# Mutational analysis of a nanobody against a peptidase A2 domain-containing protein

The target was a peptidase A2 domain-containing protein from the Parcubacteria group.

Target sequence: MAWSKYKYTCQADGEGGFACDLPFIVVKLHLGSRTMRVTALIDSGCTTTHIRTDIASALGLDLSAAKEKNSSGITGSAIGKHLKMQIEIEGHGGPFESPAVFIPSLPVPMLLGQNNFFDKFNVKFEKQKASFFIERIAD

Starting nanobody, numbered sequentially along the chain: QVQLVESGGGLVQAGGSLRLSCAASGFTSPGIIIYWYRQAPGKEREWVAAIDLSDGEAEYADSVKGRFTISRDNAKNTVYLQMNSLKPEDTAVYYCYVGLAREYWGQGTQVTVSA

Predicted starting complex, target first:
Amino acid sequence: MAWSKYKYTCQADGEGGFACDLPFIVVKLHLGSRTMRVTALIDSGCTTTHIRTDIASALGLDLSAAKEKNSSGITGSAIGKHLKMQIEIEGHGGPFESPAVFIPSLPVPMLLGQNNFFDKFNVKFEKQKASFFIERIAD
Amino acid sequence: QVQLVESGGGLVQAGGSLRLSCAASGFTSPGIIIYWYRQAPGKEREWVAAIDLSDGEAEYADSVKGRFTISRDNAKNTVYLQMNSLKPEDTAVYYCYVGLAREYWGQGTQVTVSA
């Protein structure tokens, strides 16, 4: 797999300028034949991929069967519903399976965490050029 | 500042049409998805449609598929929701949304569909 280049997302910083601090990528979530594109933040500080629960509703995913557990980490603890999801990064092979925790109050639609995004992809950040790169690891 | 401003709501009879607009600014856009949500009285907010600003690819909730069309005009920083064949069940406040460093919502625009 070759490296694909992405630009950081920039937004107004509240001080009259723009901050380019958001390594967002679009992913495609799969549930059977249904798919949905979701903007995800690449977050090396996140252990399990997080998905906001309204995305589950949009896909028609039934969270009532999901296991509920406390998710604890350096940033705190939360109760979330855990399921495995099929995630695809277009241009980087087909879908891969990832555990995901569904959280109601997530400020972004999705966080890509260590398990399984960083297990399957190398990421190179070139922050000074406002760019980052993704390469799928051959298995 | 990141801003989302909806417009175009109103009162319409069943079977009619409306076009909503969402003016969106304060961010750069490769790979940004703009969403439309709606909230009827006493109900939770539900997703309606989404558009990827980079290529215009659109997705729709099953309840609106075939009746609603989302589109964008990047030169005007505006996303549109064309709503056709409106039903009383479509009555709601409609919001546009983008997730960046935090979630950003517009103030909403009321759509009322009378029988």

All structures, and all judgements of whether a mutation strengthened, weakened or preserved binding, came from computation rather than measurement.

## 1. Mutant A101S

With A101S, the binder was predicted to hold the target more firmly. In CDR3, Ala101 had rested against target Leu22 and hydrogen-bonded through its backbone to target Gln11. Serine gave up the packing but kept the backbone bond and added a side-chain bond to the same glutamine. A small hydroxyl group evidently suited the neighbouring amide, and this mutant became the parent for subsequent work.

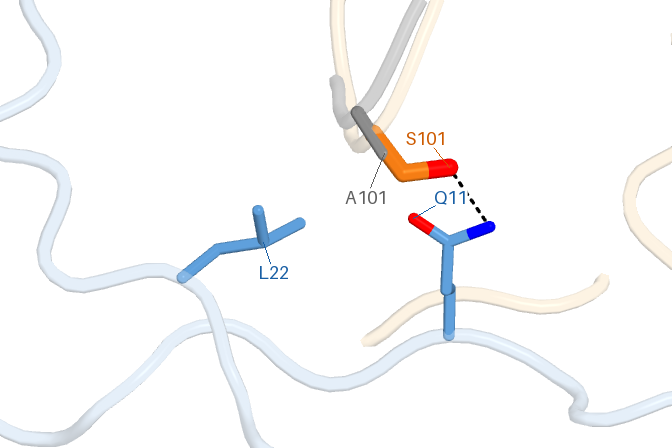
A101S, with the old side chain in gray, the new one in orange, and target Gln11 and Leu22 in blue. The close-ups each come from a single predicted structure, whose polar contacts are dashed; the discussion ignores those that don't recur across predictions.

## 2. Mutant G99D

Following G99D, the complex showed severely impaired binding in the predictions. Gly99 of CDR3 had only grazed target Phe24 and Pro109, and the mutant could not be placed reliably. A carboxylate may have been difficult to accommodate beside these nonpolar residues, or the loop may have needed the flexibility of glycine. The parent was retained.

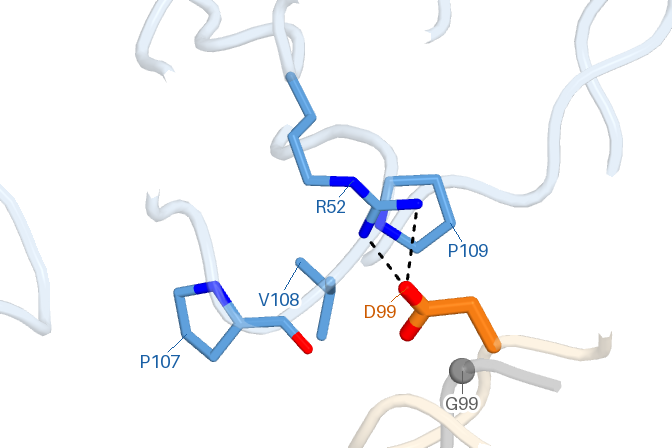
G99D beside target Arg52, Pro107, Val108 and Pro109.

## 3. Mutant Y35K

Engineering Y35K into the binder was predicted to make it a far looser partner. The ring of CDR1 Tyr35 had lain lightly against target Met36 to Thr39, Ile55 and Pro109. No dependable arrangement emerged for the lysine mutant, which was discarded. This largely nonpolar patch probably suited an aromatic ring better than a charged chain.

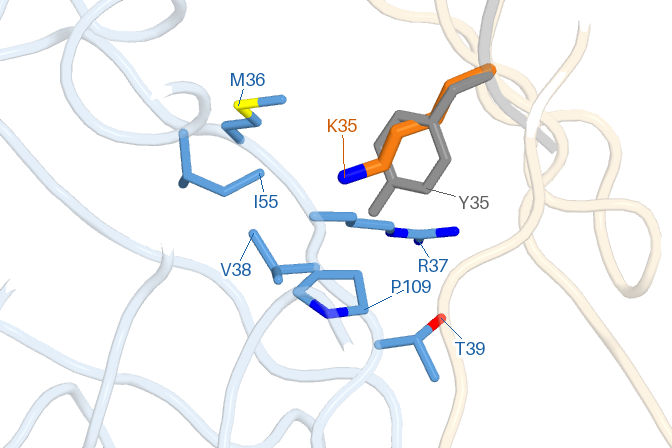
Y35K laid onto the parent's pose, near target Met36 to Thr39, Ile55 and Pro109.

## 4. Mutant I32K/L100V

I32K/L100V yielded a binder expected to grip the target less firmly than the parent. In CDR1, Lys32 preserved the isoleucine's contact with target Thr9 but not with Phe24. In CDR3, Val100 exchanged the leucine's packing against target Gln11 and Leu22 for contact with Thr9 and a backbone hydrogen bond to Gln11.

Elsewhere in the binder, Tyr35 and Tyr97 gained interactions, while Phe27, Ser101 and Glu103 lost some. Reduced hydrophobic coverage was a plausible cause, although neither mutation could be blamed individually. Neither was kept.

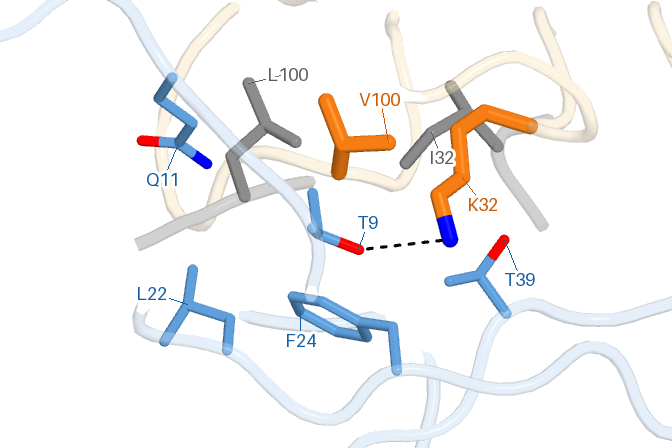
I32K/L100V among target Thr9, Gln11, Leu22, Phe24 and Thr39.

## 5. Mutant D52M/G99D

With D52M/G99D, the modelled binder held the target less firmly. In CDR2, Met52 replaced the aspartate's salt bridge to target Arg37 with packing against Val26 and Arg37. Binder Asp99 paired with target Arg52 and touched Pro109, but binder Tyr97 no longer lay against that arginine, and binder Glu103 lost its backbone bond to target Pro107. The penalty was smaller than for G99D alone, yet the new contacts apparently did not repay the losses, and the parent stood.

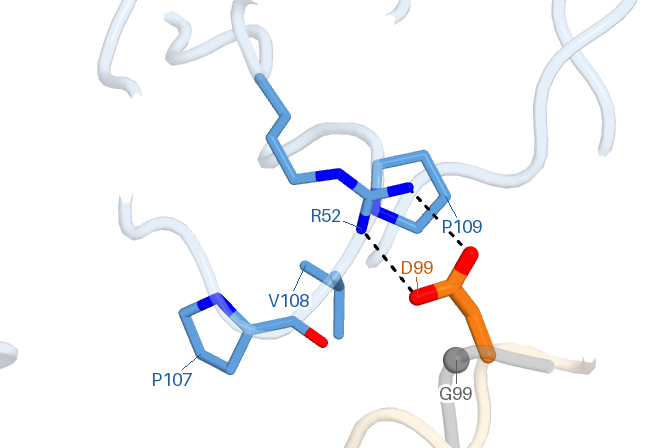
G99D in the double mutant, with target Arg52, Pro107, Val108 and Pro109.

## 6. Mutant G26Q

Following G26Q, computed binding was impaired. Gly26 of CDR1 had formed a main-chain hydrogen bond with target Ala12, whereas glutamine merely leaned on that residue. Backbone bonds from binder Thr28 to target Cys10 and from binder Ser101 to target Gln11 also disappeared. Glycine probably allowed the two backbones to align, and it was retained.

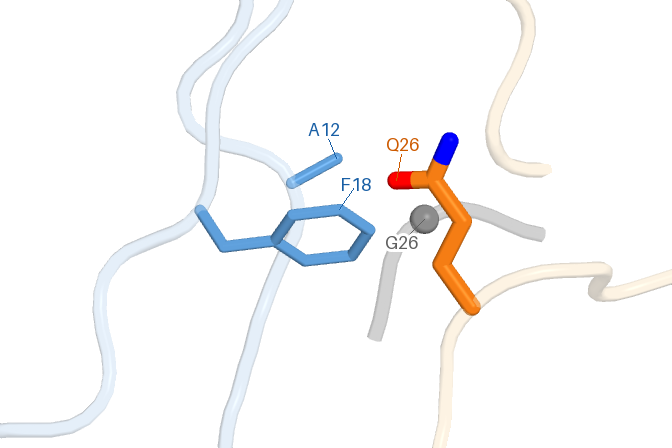
G26Q next to target Ala12 and Phe18.

## 7. Mutant T28V

When T28V was introduced, the target was predicted to find the binder an essentially unchanged partner. Valine preserved this CDR1 position's main-chain bond to target Cys10 but lost the threonine's hydroxyl bond and packing there. Binder Ser29 gained contact with target Thr9 as binder Ile32 lost it. The backbone pairing seemed to matter more than the hydroxyl, and the mutation was not adopted.

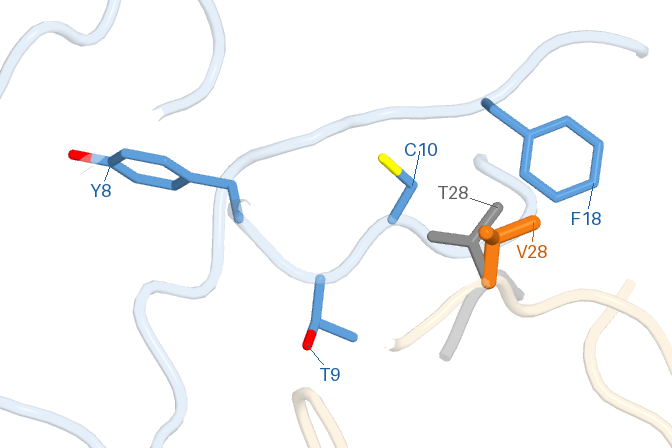
T28V alongside target Tyr8, Thr9, Cys10 and Phe18.

## 8. Mutant G31A/G99R

G31A/G99R produced a binder with a far weaker predicted grip than the parent. Gly31 of CDR1 had bonded through its backbone to target Thr39, while Gly99 had brushed target Phe24 and Pro109. The mutant had no credible binding geometry and was dropped. The two effects could not be separated, but the result was consistent with position 99 tolerating added bulk or charge poorly.

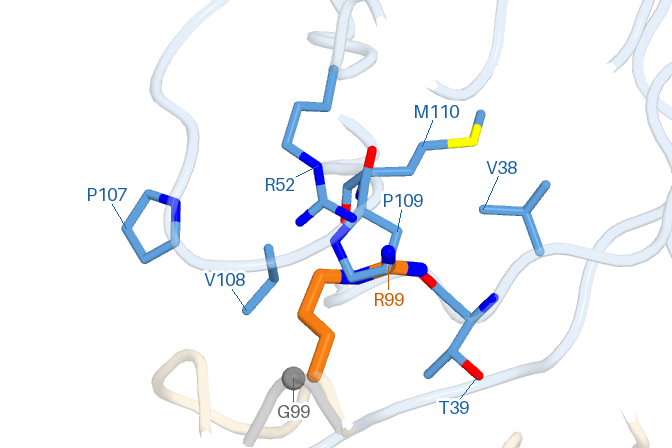
G99R laid onto the parent's pose, near target Val38, Thr39, Arg52 and Pro107 to Met110.

## 9. Mutant Y35R

With Y35R, the binder was expected to hold the target much less firmly. As with lysine, no reliable complex was obtained, and tyrosine was kept. The shared outcome suggested that the surface around target Met36, Val38 and Ile55 disfavoured a cation, perhaps also because target Arg37 lay nearby.

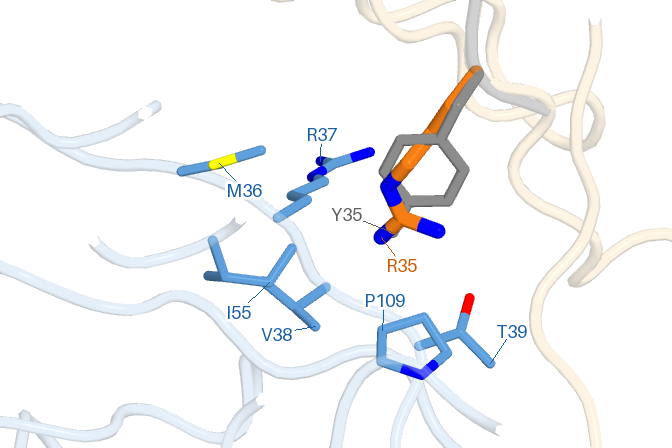
Y35R laid onto the parent's pose, near target Met36 to Thr39, Ile55 and Pro109.

## 10. Mutant I32V/E103Q

Following I32V/E103Q, the complex showed improved predicted binding. Ile32 had packed against target Thr9 and Phe24, whereas the shorter valine only skimmed Thr9 and Thr39. In CDR3, Gln103 still lay against target Pro107 but replaced the main-chain bond to it with a side-chain bond to the backbone of target Leu106. An amide can donate such a bond, unlike a carboxylate, although the benefit could not be assigned to either mutation alone. Both entered the new parent.

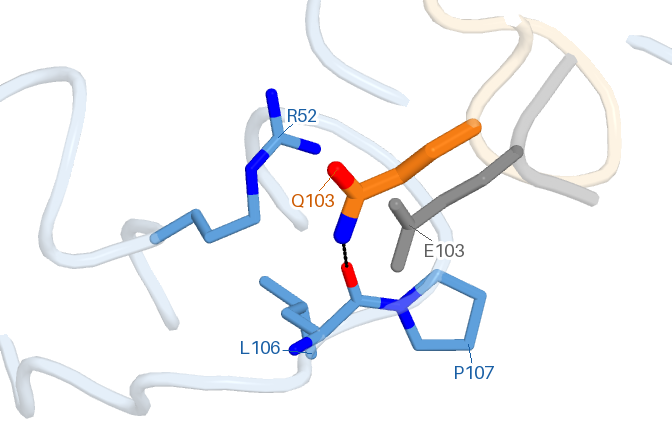
E103Q with target Arg52, Leu106 and Pro107.

## 11. Mutant F27L

Building F27L into the binder made it a much looser partner in the calculations. Phe27 of CDR1 had rested on target Gln11, and the leucine mutant found no well-defined placement. Hydrophobicity alone thus appeared insufficient; the flat ring may have supported both this contact and the shape of the loop. Phenylalanine was retained.

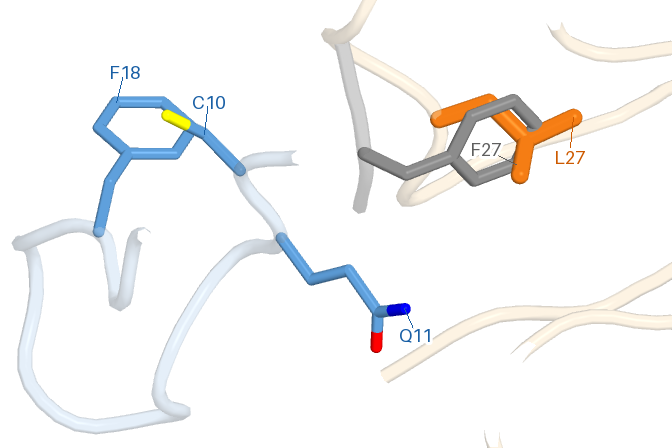
F27L near target Cys10, Gln11 and Phe18.

## 12. Mutant A58T

A58T yielded a binder predicted to grip about as firmly as the parent. Neither alanine nor threonine at this CDR2 position made persistent contact with the target. The adjacent binder Glu57 lost its salt bridge to target Arg37 at no evident cost. The parent remained unchanged.

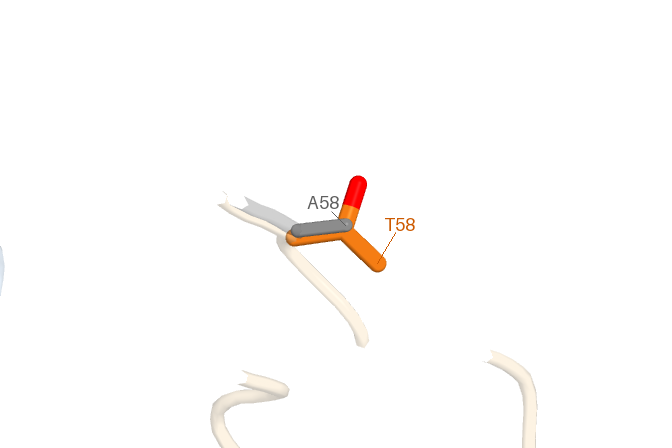
A58T, with no target residue close enough to be drawn.

## 13. Mutant I33V

With I33V, the binder held the target about as firmly in the model. At this CDR1 position, valine still touched target Val26 and Arg37, lost Val38, and gained a backbone bond to target Thr39. Among the binder's acidic residues, Glu59 gained a hydrogen bond to target Thr35, Glu57 lost its salt bridge, and Asp55 approached the like-charged target Glu90. These changes may have cancelled out, and the mutation was not carried forward.

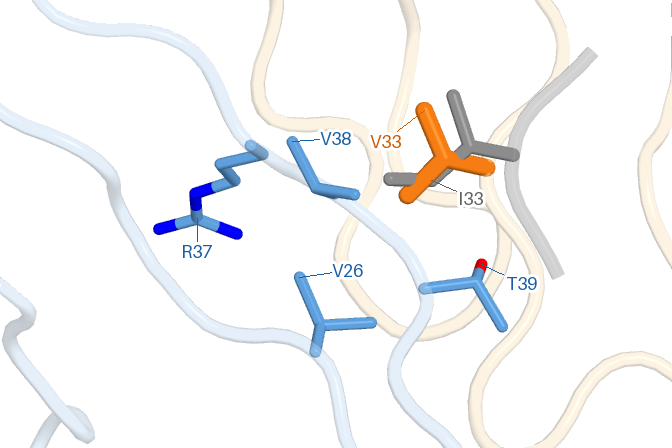
I33V against target Val26, Arg37, Val38 and Thr39.

## 14. Mutant G31W

Following G31W, predicted binding declined. Tryptophan kept the glycine's backbone bond to target Thr39 and added packing against target Tyr6 and Phe24. However, binder Pro30 lost its backbone bond to target Thr9, suggesting that the bulky ring displaced the loop at a cost exceeding the gain. The mutant was set aside.

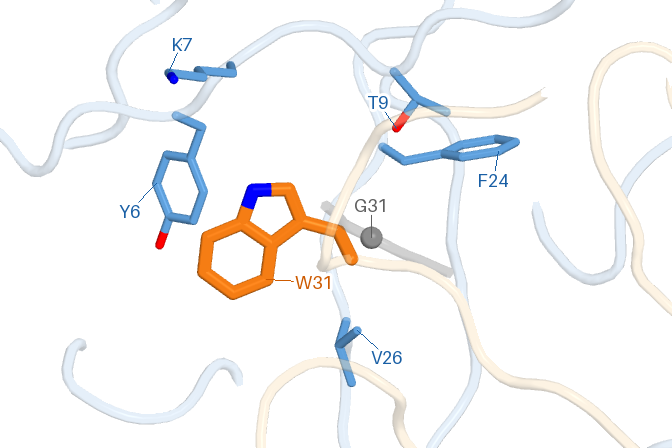
G31W among target Tyr6, Lys7, Thr9, Phe24 and Val26.

## 15. Mutant D52M/S101L

Once D52M/S101L was introduced, the target was expected to find the binder a far looser partner. Met52 again traded the salt bridge to target Arg37 for packing. Leu101 reached target Leu22 but gave up the serine's hydrogen bonding to Gln11, and binder Thr28 and Pro30 also lost bonds to the target. Nonpolar contact seemed a poor substitute for these polar links, although the share of each mutation was unresolved. Both were rejected.

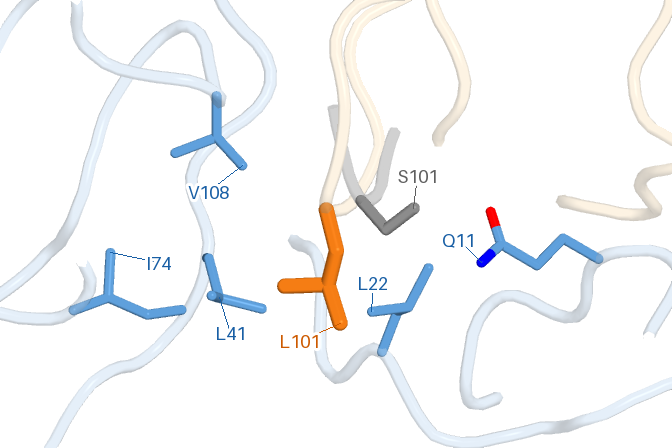
S101L with target Gln11, Leu22, Leu41, Ile74 and Val108.

## 16. Mutant P30V

P30V gave a binder computed to grip the target more firmly than the parent. In CDR1, valine retained the backbone bond to target Thr9 and lost the proline's contact with target Lys7. The contacts therefore did not explain the improvement, though releasing the proline's constraint may have eased the loop into place. The mutation was kept.

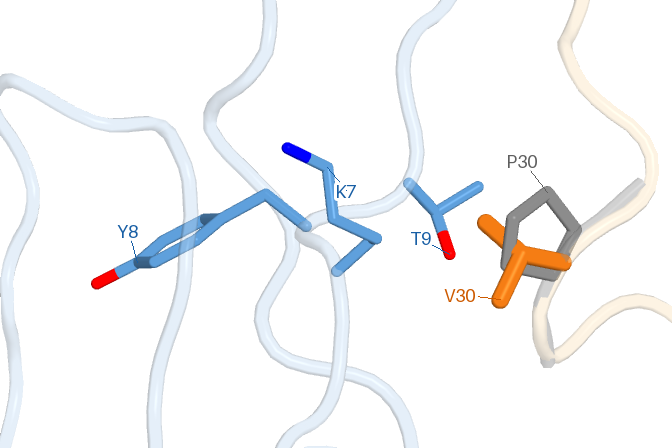
P30V beside target Lys7, Tyr8 and Thr9.

## The final design and the target's preferences

The best design carried P30V/I32V/A101S/E103Q. It was predicted to bind far better than the starting nanobody, with moderate confidence in the modelled interface.

Final sequence: QVQLVESGGGLVQAGGSLRLSCAASGFTSVGVIIYWYRQAPGKEREWVAAIDLSDGEAEYADSVKGRFTISRDNAKNTVYLQMNSLKPEDTAVYYCYVGLSRQYWGQGTQVTVSA

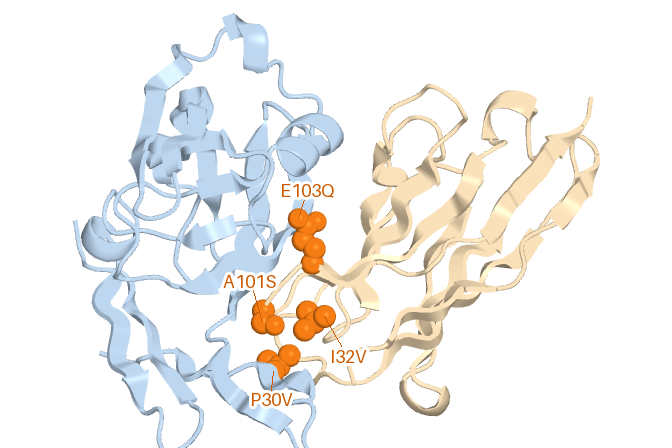
The final complex, with the target in pale blue, the binder in pale orange, and side chains differing from the start as orange spheres.

The predictions favoured a CDR1 whose backbone bonded to target Thr9, Cys10, Ala12 and Thr39, with glycine at binder positions 26 and 31 and aromatic rings at 27 and 35. Valine was preferred to proline at binder position 30 and tolerated at 28 and 33. In CDR3, they favoured Gly99, a small hydroxyl at 101 facing target Gln11 and, together with Val32, an amide at 103 facing the backbone of target Leu106.

The rest of the modelled interface paired acidic binder Asp52 and Asp55 with target Arg37, binder Tyr37 and Tyr97 with target Asp54 and Arg52, and hydrophobic binder Trp47 and Leu100 with target Met36 and Leu22, respectively. The predictions argued against positive charge at binder position 35, enlargement of the interface glycines, and trading hydrogen bonds or salt bridges for additional hydrophobic bulk.